The target is the HTH arsR-type domain-containing protein from Chloroflexi bacterium RBG_16_64_43.

Target sequence: MDHGNLTLEVQAHLLRTLAHPARLYILQLLRSGEVCVCHIQAVLGERQAAISQHLMALRAANLVRTRKEGLRVYYRIAQPHLLEALDNLRPLAIGAAGANARRAPRLRLMPSRGRCTCPRCQPGPKASSP

Starting minibinder sequence: SSLKERGYRLFLREMEKMGKNLMNLSDDDFDRLKEAQRKFAEEEGKDAEEMVEKFEAFMWYLFADPKDPEKTFEEVFQ

Structure prediction before any mutation:
């Protein structure tokens, strides 16, 4: 039975798209705004075909959008409540895992030094004032 | 024909030889495509590393929007 604007099949499809750790990681990288695909690859450490498959799945599900500039491709979140939903999943997953839960390390959001030259990754002089 | 047109035709020929499309490329397929472009650049007296870097950008662009591969190739290799 359909209740207005939503069906269980639509929800299931979204969950199937999201059921991959690499895709969840990519979406967390996009939390602070647009991210260049080279940054995504450098952080995840996966090769181009693997990254491309994840991004195609996310784009096909309308969860991300793209923008081209120069020799770079940028990705951004396309659905406004997506990150809130993911944030709510974390305590649920931990609770469901119970005694087998293992404290997850913090997600690394920047690649190792100099692996990506996009504006977000430019090595800063640092800090402070010049 | 221009260097860009020949590089694009090489890409199409290699894809056809592999029997692949964007939906089913593996990382080994990517390596093959890049190596073909590298050898092409070397034969033409061009910078092979630059050719491969631009080819990688072309593939990222194509994965982001596959609608016009030839135009995408031309834009990246301008």

All structures and binding outcomes here were computed, and none was measured.

The first trial made the binder mutations Lys46→Glu/Glu56→Ser/Trp60→Phe, and the variant's predicted grip was far looser than that of the starting design, which remained the reference (the best design so far). In helix 3, Trp60 had lain against the target's Val37, Gln41, Gln48, Ile51 and Ser52, while the backbone of Glu56 hydrogen-bonded to target Gln48. Lys46 had no lasting contact. The variant could not be placed reliably on the target. A smaller ring may have left that broad patch underfilled, but the three mutations were not separated.

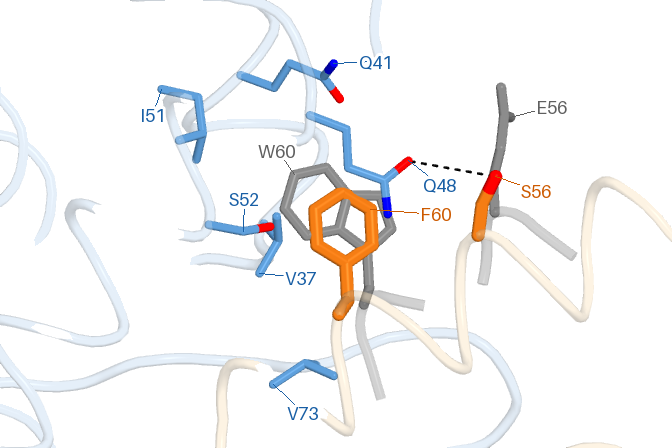
Binder mutations Trp60→Phe/Glu56→Ser, with old side chains in gray, new ones in orange, and target Val37, Gln41, Gln48, Ile51, Ser52 and Val73 in blue. The close-ups each come from a single predicted structure, whose polar contacts are dashed; the text goes by what most predictions agree on, which may be fewer bonds.

Trp60→Tyr alone yielded a binder predicted to grip more firmly than the reference. Tyrosine gave up the contacts with target Ile51 and Ser52, but rested against Val37, Gln48 and Val73 and hydrogen-bonded to Gln41 and Gln48. A ring tipped with a hydroxyl plausibly suited this mix of valines and polar amides. Elsewhere, binder Asp28 gained a salt bridge to target Arg47, binder Lys34 a hydrogen bond to target Gln48, and binder Glu53 a contact with target Leu71, while binder Glu56 lost its backbone bond. This variant became the reference.

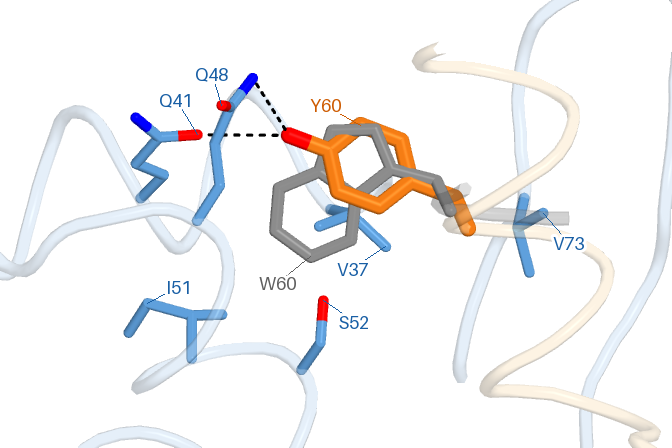
Trp60→Tyr among target Val37, Gln41, Gln48, Ile51, Ser52 and Val73.

The takeaway for Lys4→Arg was that predicted binding held about steady. Neither side chain made a lasting contact with the target from this spot in helix 1, and the positive charge was conserved, so there was probably little to change. The mutation was not kept.

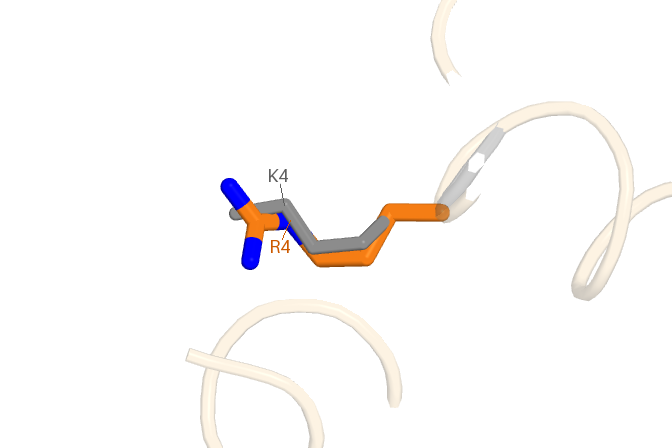
Lys4→Arg, with no target residue near enough to draw.

With Asp27→Glu/Phe63→His/Ala64→Thr, modelled binding suffered badly. Asp27, in helix 2, had touched target Arg47 and Ala49 and hydrogen-bonded to the backbone of Gln48 and Ala49. In helix 3, Phe63 had covered target Ser52 and Met56, and Ala64 had sat against target Thr66 with its backbone bonded to Arg59. No dependable binding pose emerged, and the variant was dropped. The longer acid, the more polar ring or the branched threonine could each have spoiled a close fit.

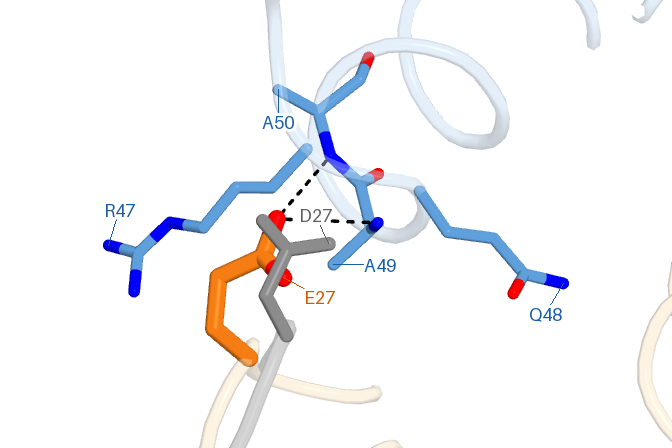
Asp27→Glu beside target Arg47, Gln48, Ala49 and Ala50.

The Glu16→Arg/Phe30→Met/Tyr61→Leu variant's predicted grip was tighter than the reference's. Position 16, in helix 1, had no stable contact either way, and Met30 in helix 2 lay against target Gln48 and Ala49 just as phenylalanine had. In helix 3, Leu61 lost tyrosine's hydrogen bond to the target's Gly70 backbone, kept the contacts with Lys68 and Val73, and added Leu71.

Around these changes, binder Asp27 gained a bond to the target's Ala50 backbone, binder Ala64 reached target Val73, and binder Glu56 bonded to target Gln48 through its backbone instead of its side chain. The binder's recently acquired Asp28 and Glu53 contacts disappeared. Leucine may have suited the nonpolar target patch at Leu71 and Val73, though no trial isolated it. All three mutations were carried into the new reference.

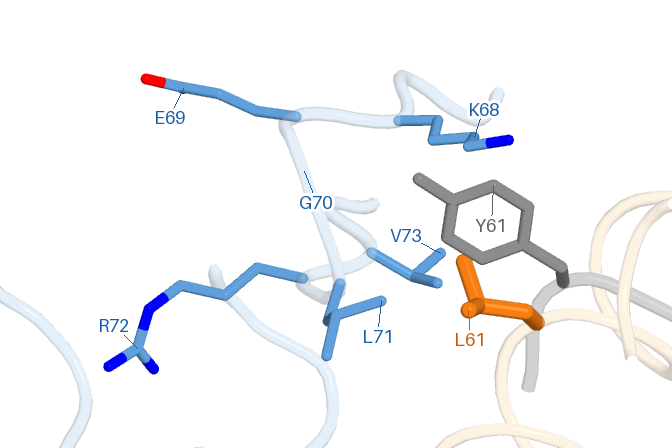
Tyr61→Leu against the target stretch from Lys68 to Val73.

Ser26→Ala/Lys34→Tyr/Phe63→Trp gave a binder expected to hold on about as firmly as the reference. Loop residue Ser26 had only grazed target Ala49, and alanine made no lasting contact. Tyr34 preserved the hydrogen bond from helix 2 to target Gln48, and Trp63 extended beyond target Ser52 and Met56 to Gln48 and Ala49. However, binder Asp27 lost its bonds to the backbone of target Gln48 and Ala49, along with its packing against Ala49. Gains and losses may have cancelled, and the reference stayed.

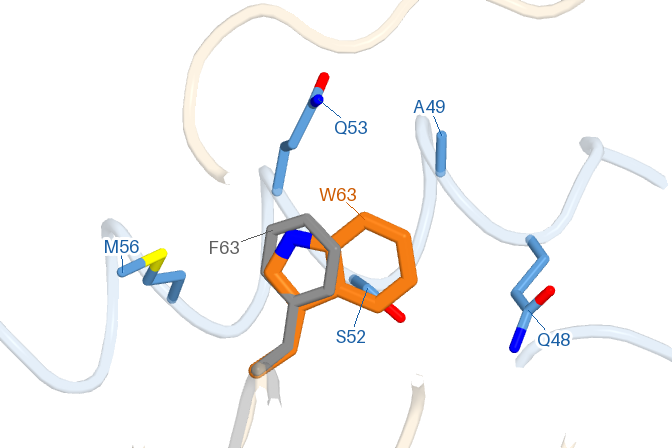
Phe63→Trp with target Gln48, Ala49, Ser52, Gln53 and Met56.

For Asp31→Asn, the upshot was that predicted binding deteriorated sharply. Asp31, in helix 2, had formed a salt bridge with target Arg47. Asparagine, nearly the same shape but uncharged, found no steady partner. Binder Asp27 also lost the same contacts as in the previous trial, where their loss had been tolerated, which pointed to the missing charge pair as the likely cause. Asp31 was retained.

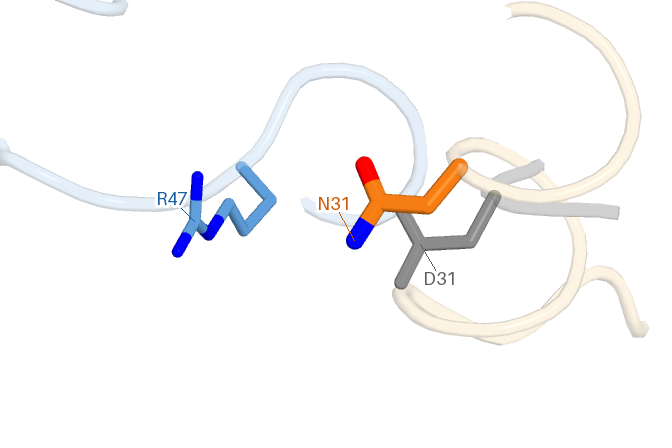
Asp31→Asn next to target Arg47.

As for Phe63→Tyr, computed binding was essentially unaffected. The ring still covered target Ser52 and Met56, and its new hydroxyl hydrogen-bonded to target Gln53. A polar group gives up bonds to water in order to bond to a partner, which may be why the extra contact brought no clear benefit. The reference kept Phe63.

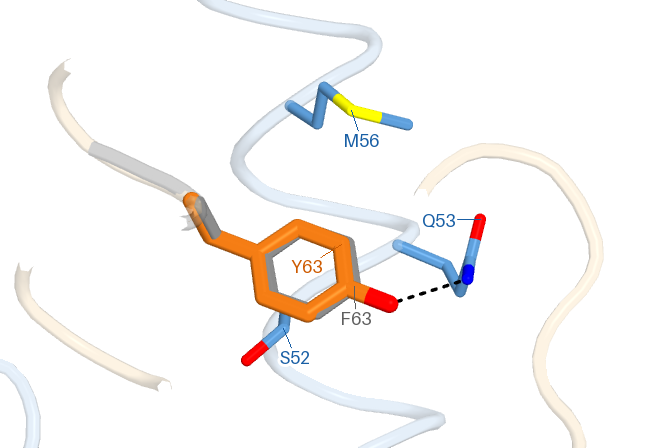
Phe63→Tyr with target Ser52, Gln53 and Met56.

The Lys34→Arg/Asp65→Phe/Glu75→Gln variant's modelled grip was much looser than the reference's. Lys34 had bonded to target Gln48, loop residue Asp65 had brushed target Arg59, and Glu75 in helix 4 had formed a salt bridge with target Lys68. The variant's position on the target was uncertain, and it was set aside. Removing two acids near basic target residues could have weakened the electrostatic attraction, although the arginine might also have contributed.

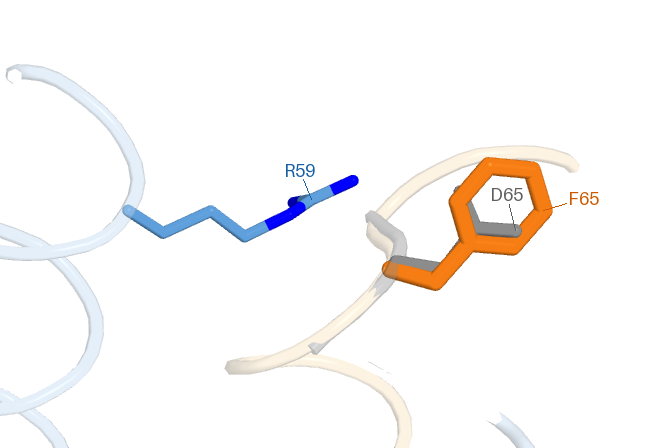
Asp65→Phe near target Arg59, with the variant overlaid on the reference pose.

Met23→Ile/Asp27→Gln/Glu56→Ala produced a binder predicted to grip far less firmly. Met23 had reached from a loop to target Met56, Asp27 had bonded to the backbone of target Gln48, Ala49 and Ala50, and Glu56 had both leaned on and bonded to target Gln48. There was no trustworthy pose from which to read new contacts. A short carboxylate is well suited to accepting bonds from backbone NH groups at the start of a helix, so losing Asp27 was a plausible but unproven cause. None of the three was kept.

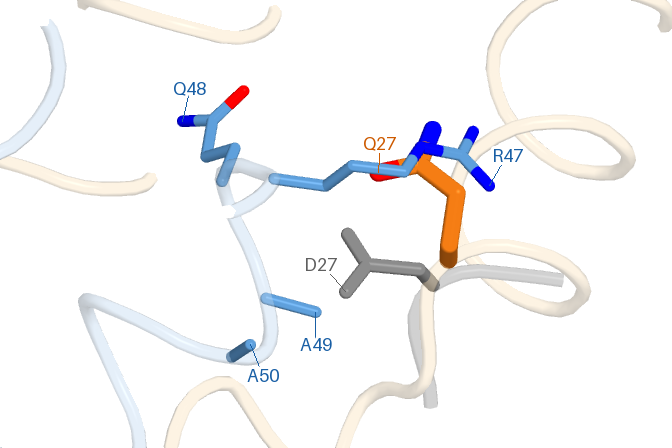
Asp27→Gln overlaid on the reference pose, beside target Arg47, Gln48, Ala49 and Ala50.

The takeaway for Leu25→Ala/Tyr60→Ile/Phe63→Met was a steep fall in predicted binding. Loop residue Leu25 had bonded to target Gln53 through its backbone, which alanine could in principle also do. Tyr60 had rested on target Val37 and Gln48, and Phe63 on target Ser52 and Met56. Removing both rings from helix 3 may have cost too much packing surface, but the variant had no reliable pose to confirm this and was discarded.

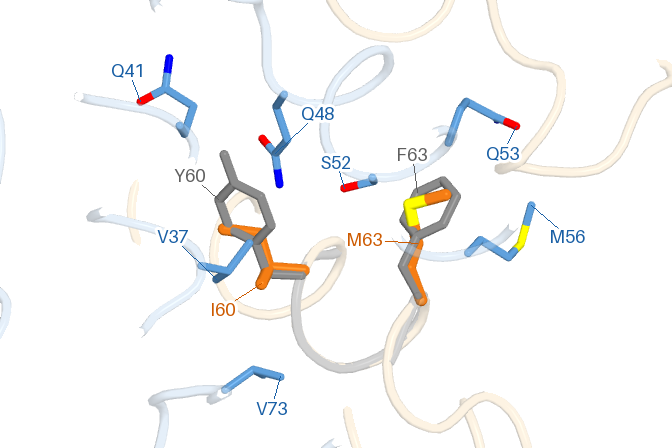
Tyr60→Ile/Phe63→Met overlaid on the reference pose, with target residues including Val37, Gln48, Ser52 and Met56.

In the case of Ala64→Leu, modelled binding suffered severely. Alanine had nestled against target Thr66 and Val73, with its backbone hydrogen-bonded to target Arg59. This single mutation was enough to leave the binder without a convincing placement. The likeliest reading was that the site had room for a methyl group but not for leucine, however well a nonpolar side chain matched the chemistry. Ala64 stayed.

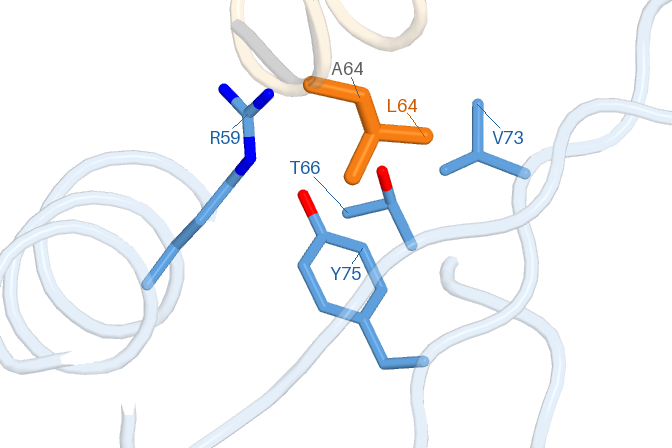
Ala64→Leu overlaid on the reference pose, among target Arg59, Thr66, Val73 and Tyr75.

The Val76→Thr variant's computed grip was far looser than the reference's. Both side chains touched target Leu71 from helix 4, but in the variant, binder Leu61 lost its own contact with Leu71, and binder Asp27 lost its bonds to the backbone of target Gln48 and Ala50. Threonine replaces one of valine's methyls with a hydroxyl, which may have unsettled a small hydrophobic cluster and shifted the binder. Valine was retained.

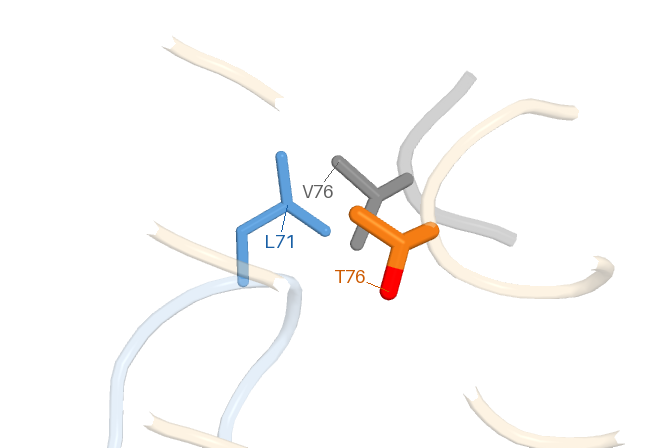
Val76→Thr against target Leu71.

Lys34→Glu/Glu56→Val/Phe63→Leu yielded a binder expected to hold the target much less firmly. Lys34 and Glu56 had both engaged target Gln48, and Phe63 had covered target Ser52 and Met56. The new contacts could not be established with any certainty. An acid in place of a hydrogen-bond donor, a helix-disfavoring valine and the loss of a ring were all possible causes. The reference was unchanged.

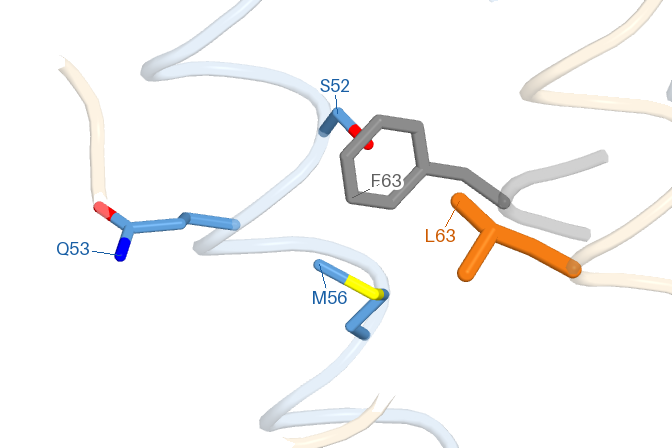
Phe63→Leu with target Ser52, Gln53 and Met56.

For Lys34→Thr, the upshot was that predicted binding deteriorated. Threonine made no lasting contact, so the hydrogen bond to target Gln48 vanished, and binder Asp27 lost its bonds to the backbone of target Gln48 and Ala49 and its packing against Ala49. Since lysine and tyrosine had both made the bond, threonine was probably too short to reach. It was not adopted.

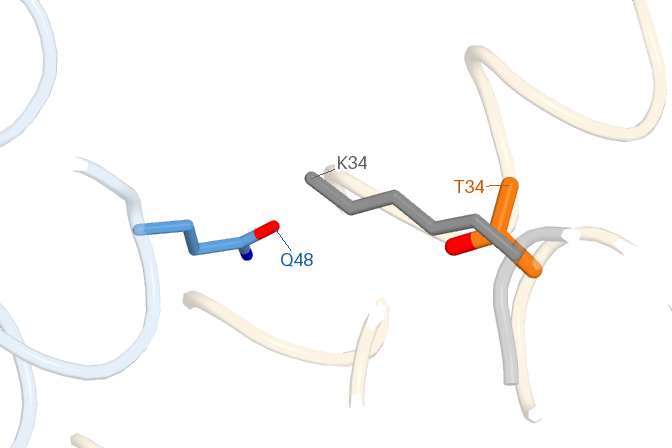
Lys34→Thr near target Gln48.

With Leu22→Phe/Asn24→His/Pro66→Leu, computed binding suffered greatly. All three positions lay in binder loops. The backbone of Leu22 had bonded to target Gln53, while Asn24 and Pro66 had only skimmed target Gln53 and Arg59, respectively. The variant had no well-defined pose and was dropped. Such light contacts did not explain so large a loss, though altered loop shapes might.

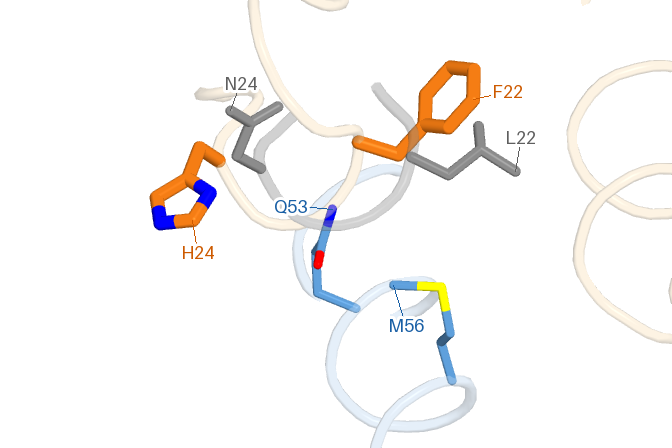
Leu22→Phe/Asn24→His overlaid on the reference pose, near target Gln53 and Met56.

The best design overall carried Glu16→Arg/Phe30→Met/Trp60→Tyr/Tyr61→Leu. It was predicted to bind far better than the starting design, with a confidently modelled interface.

Final sequence: SSLKERGYRLFLREMRKMGKNLMNLSDDDMDRLKEAQRKFAEEEGKDAEEMVEKFEAFMYLLFADPKDPEKTFEEVFQ

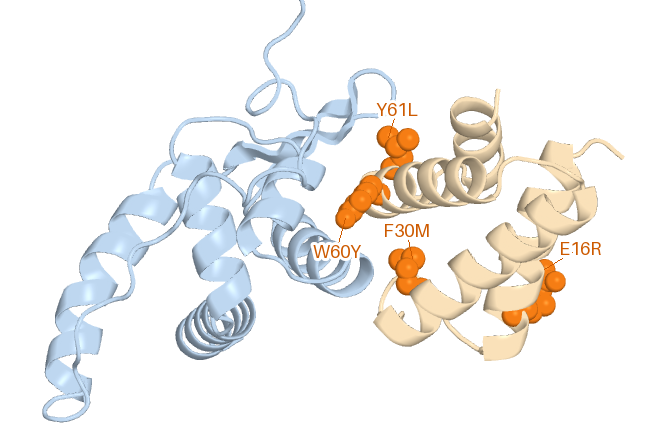
The whole final complex, with the target in pale blue, the binder in pale orange and the side chains that differ from the start as orange spheres.

Taken together, the predictions favored a polar hold on the target's Arg47 to Ala50 stretch. On the binder, that meant a negative charge at 31, aspartate at 27 to meet the target backbone, and a long hydrogen-bonding side chain such as lysine at 34, with Met30 and Glu56 packed alongside. Tyrosine was preferred to tryptophan at binder position 60, although its hydrogen bonds did not persist in the final model. Binder position 63 accepted phenylalanine, tyrosine or, alongside other mutations, tryptophan over target Ser52 and Met56. Around target Leu71 and Val73, the predictions favored closely fitted nonpolar residues, namely the binder's Leu61, Ala64 and Val76. The binder's Leu22 to Leu25 loop against target Gln53 and Met56, and its Glu75 bridge to target Lys68, completed the interface but were never tested singly.

The clearest things to avoid in the binder, judging by the single-mutation predictions, were neutralizing Asp31, shortening Lys34, adding bulk at Ala64 and making Val76 polar.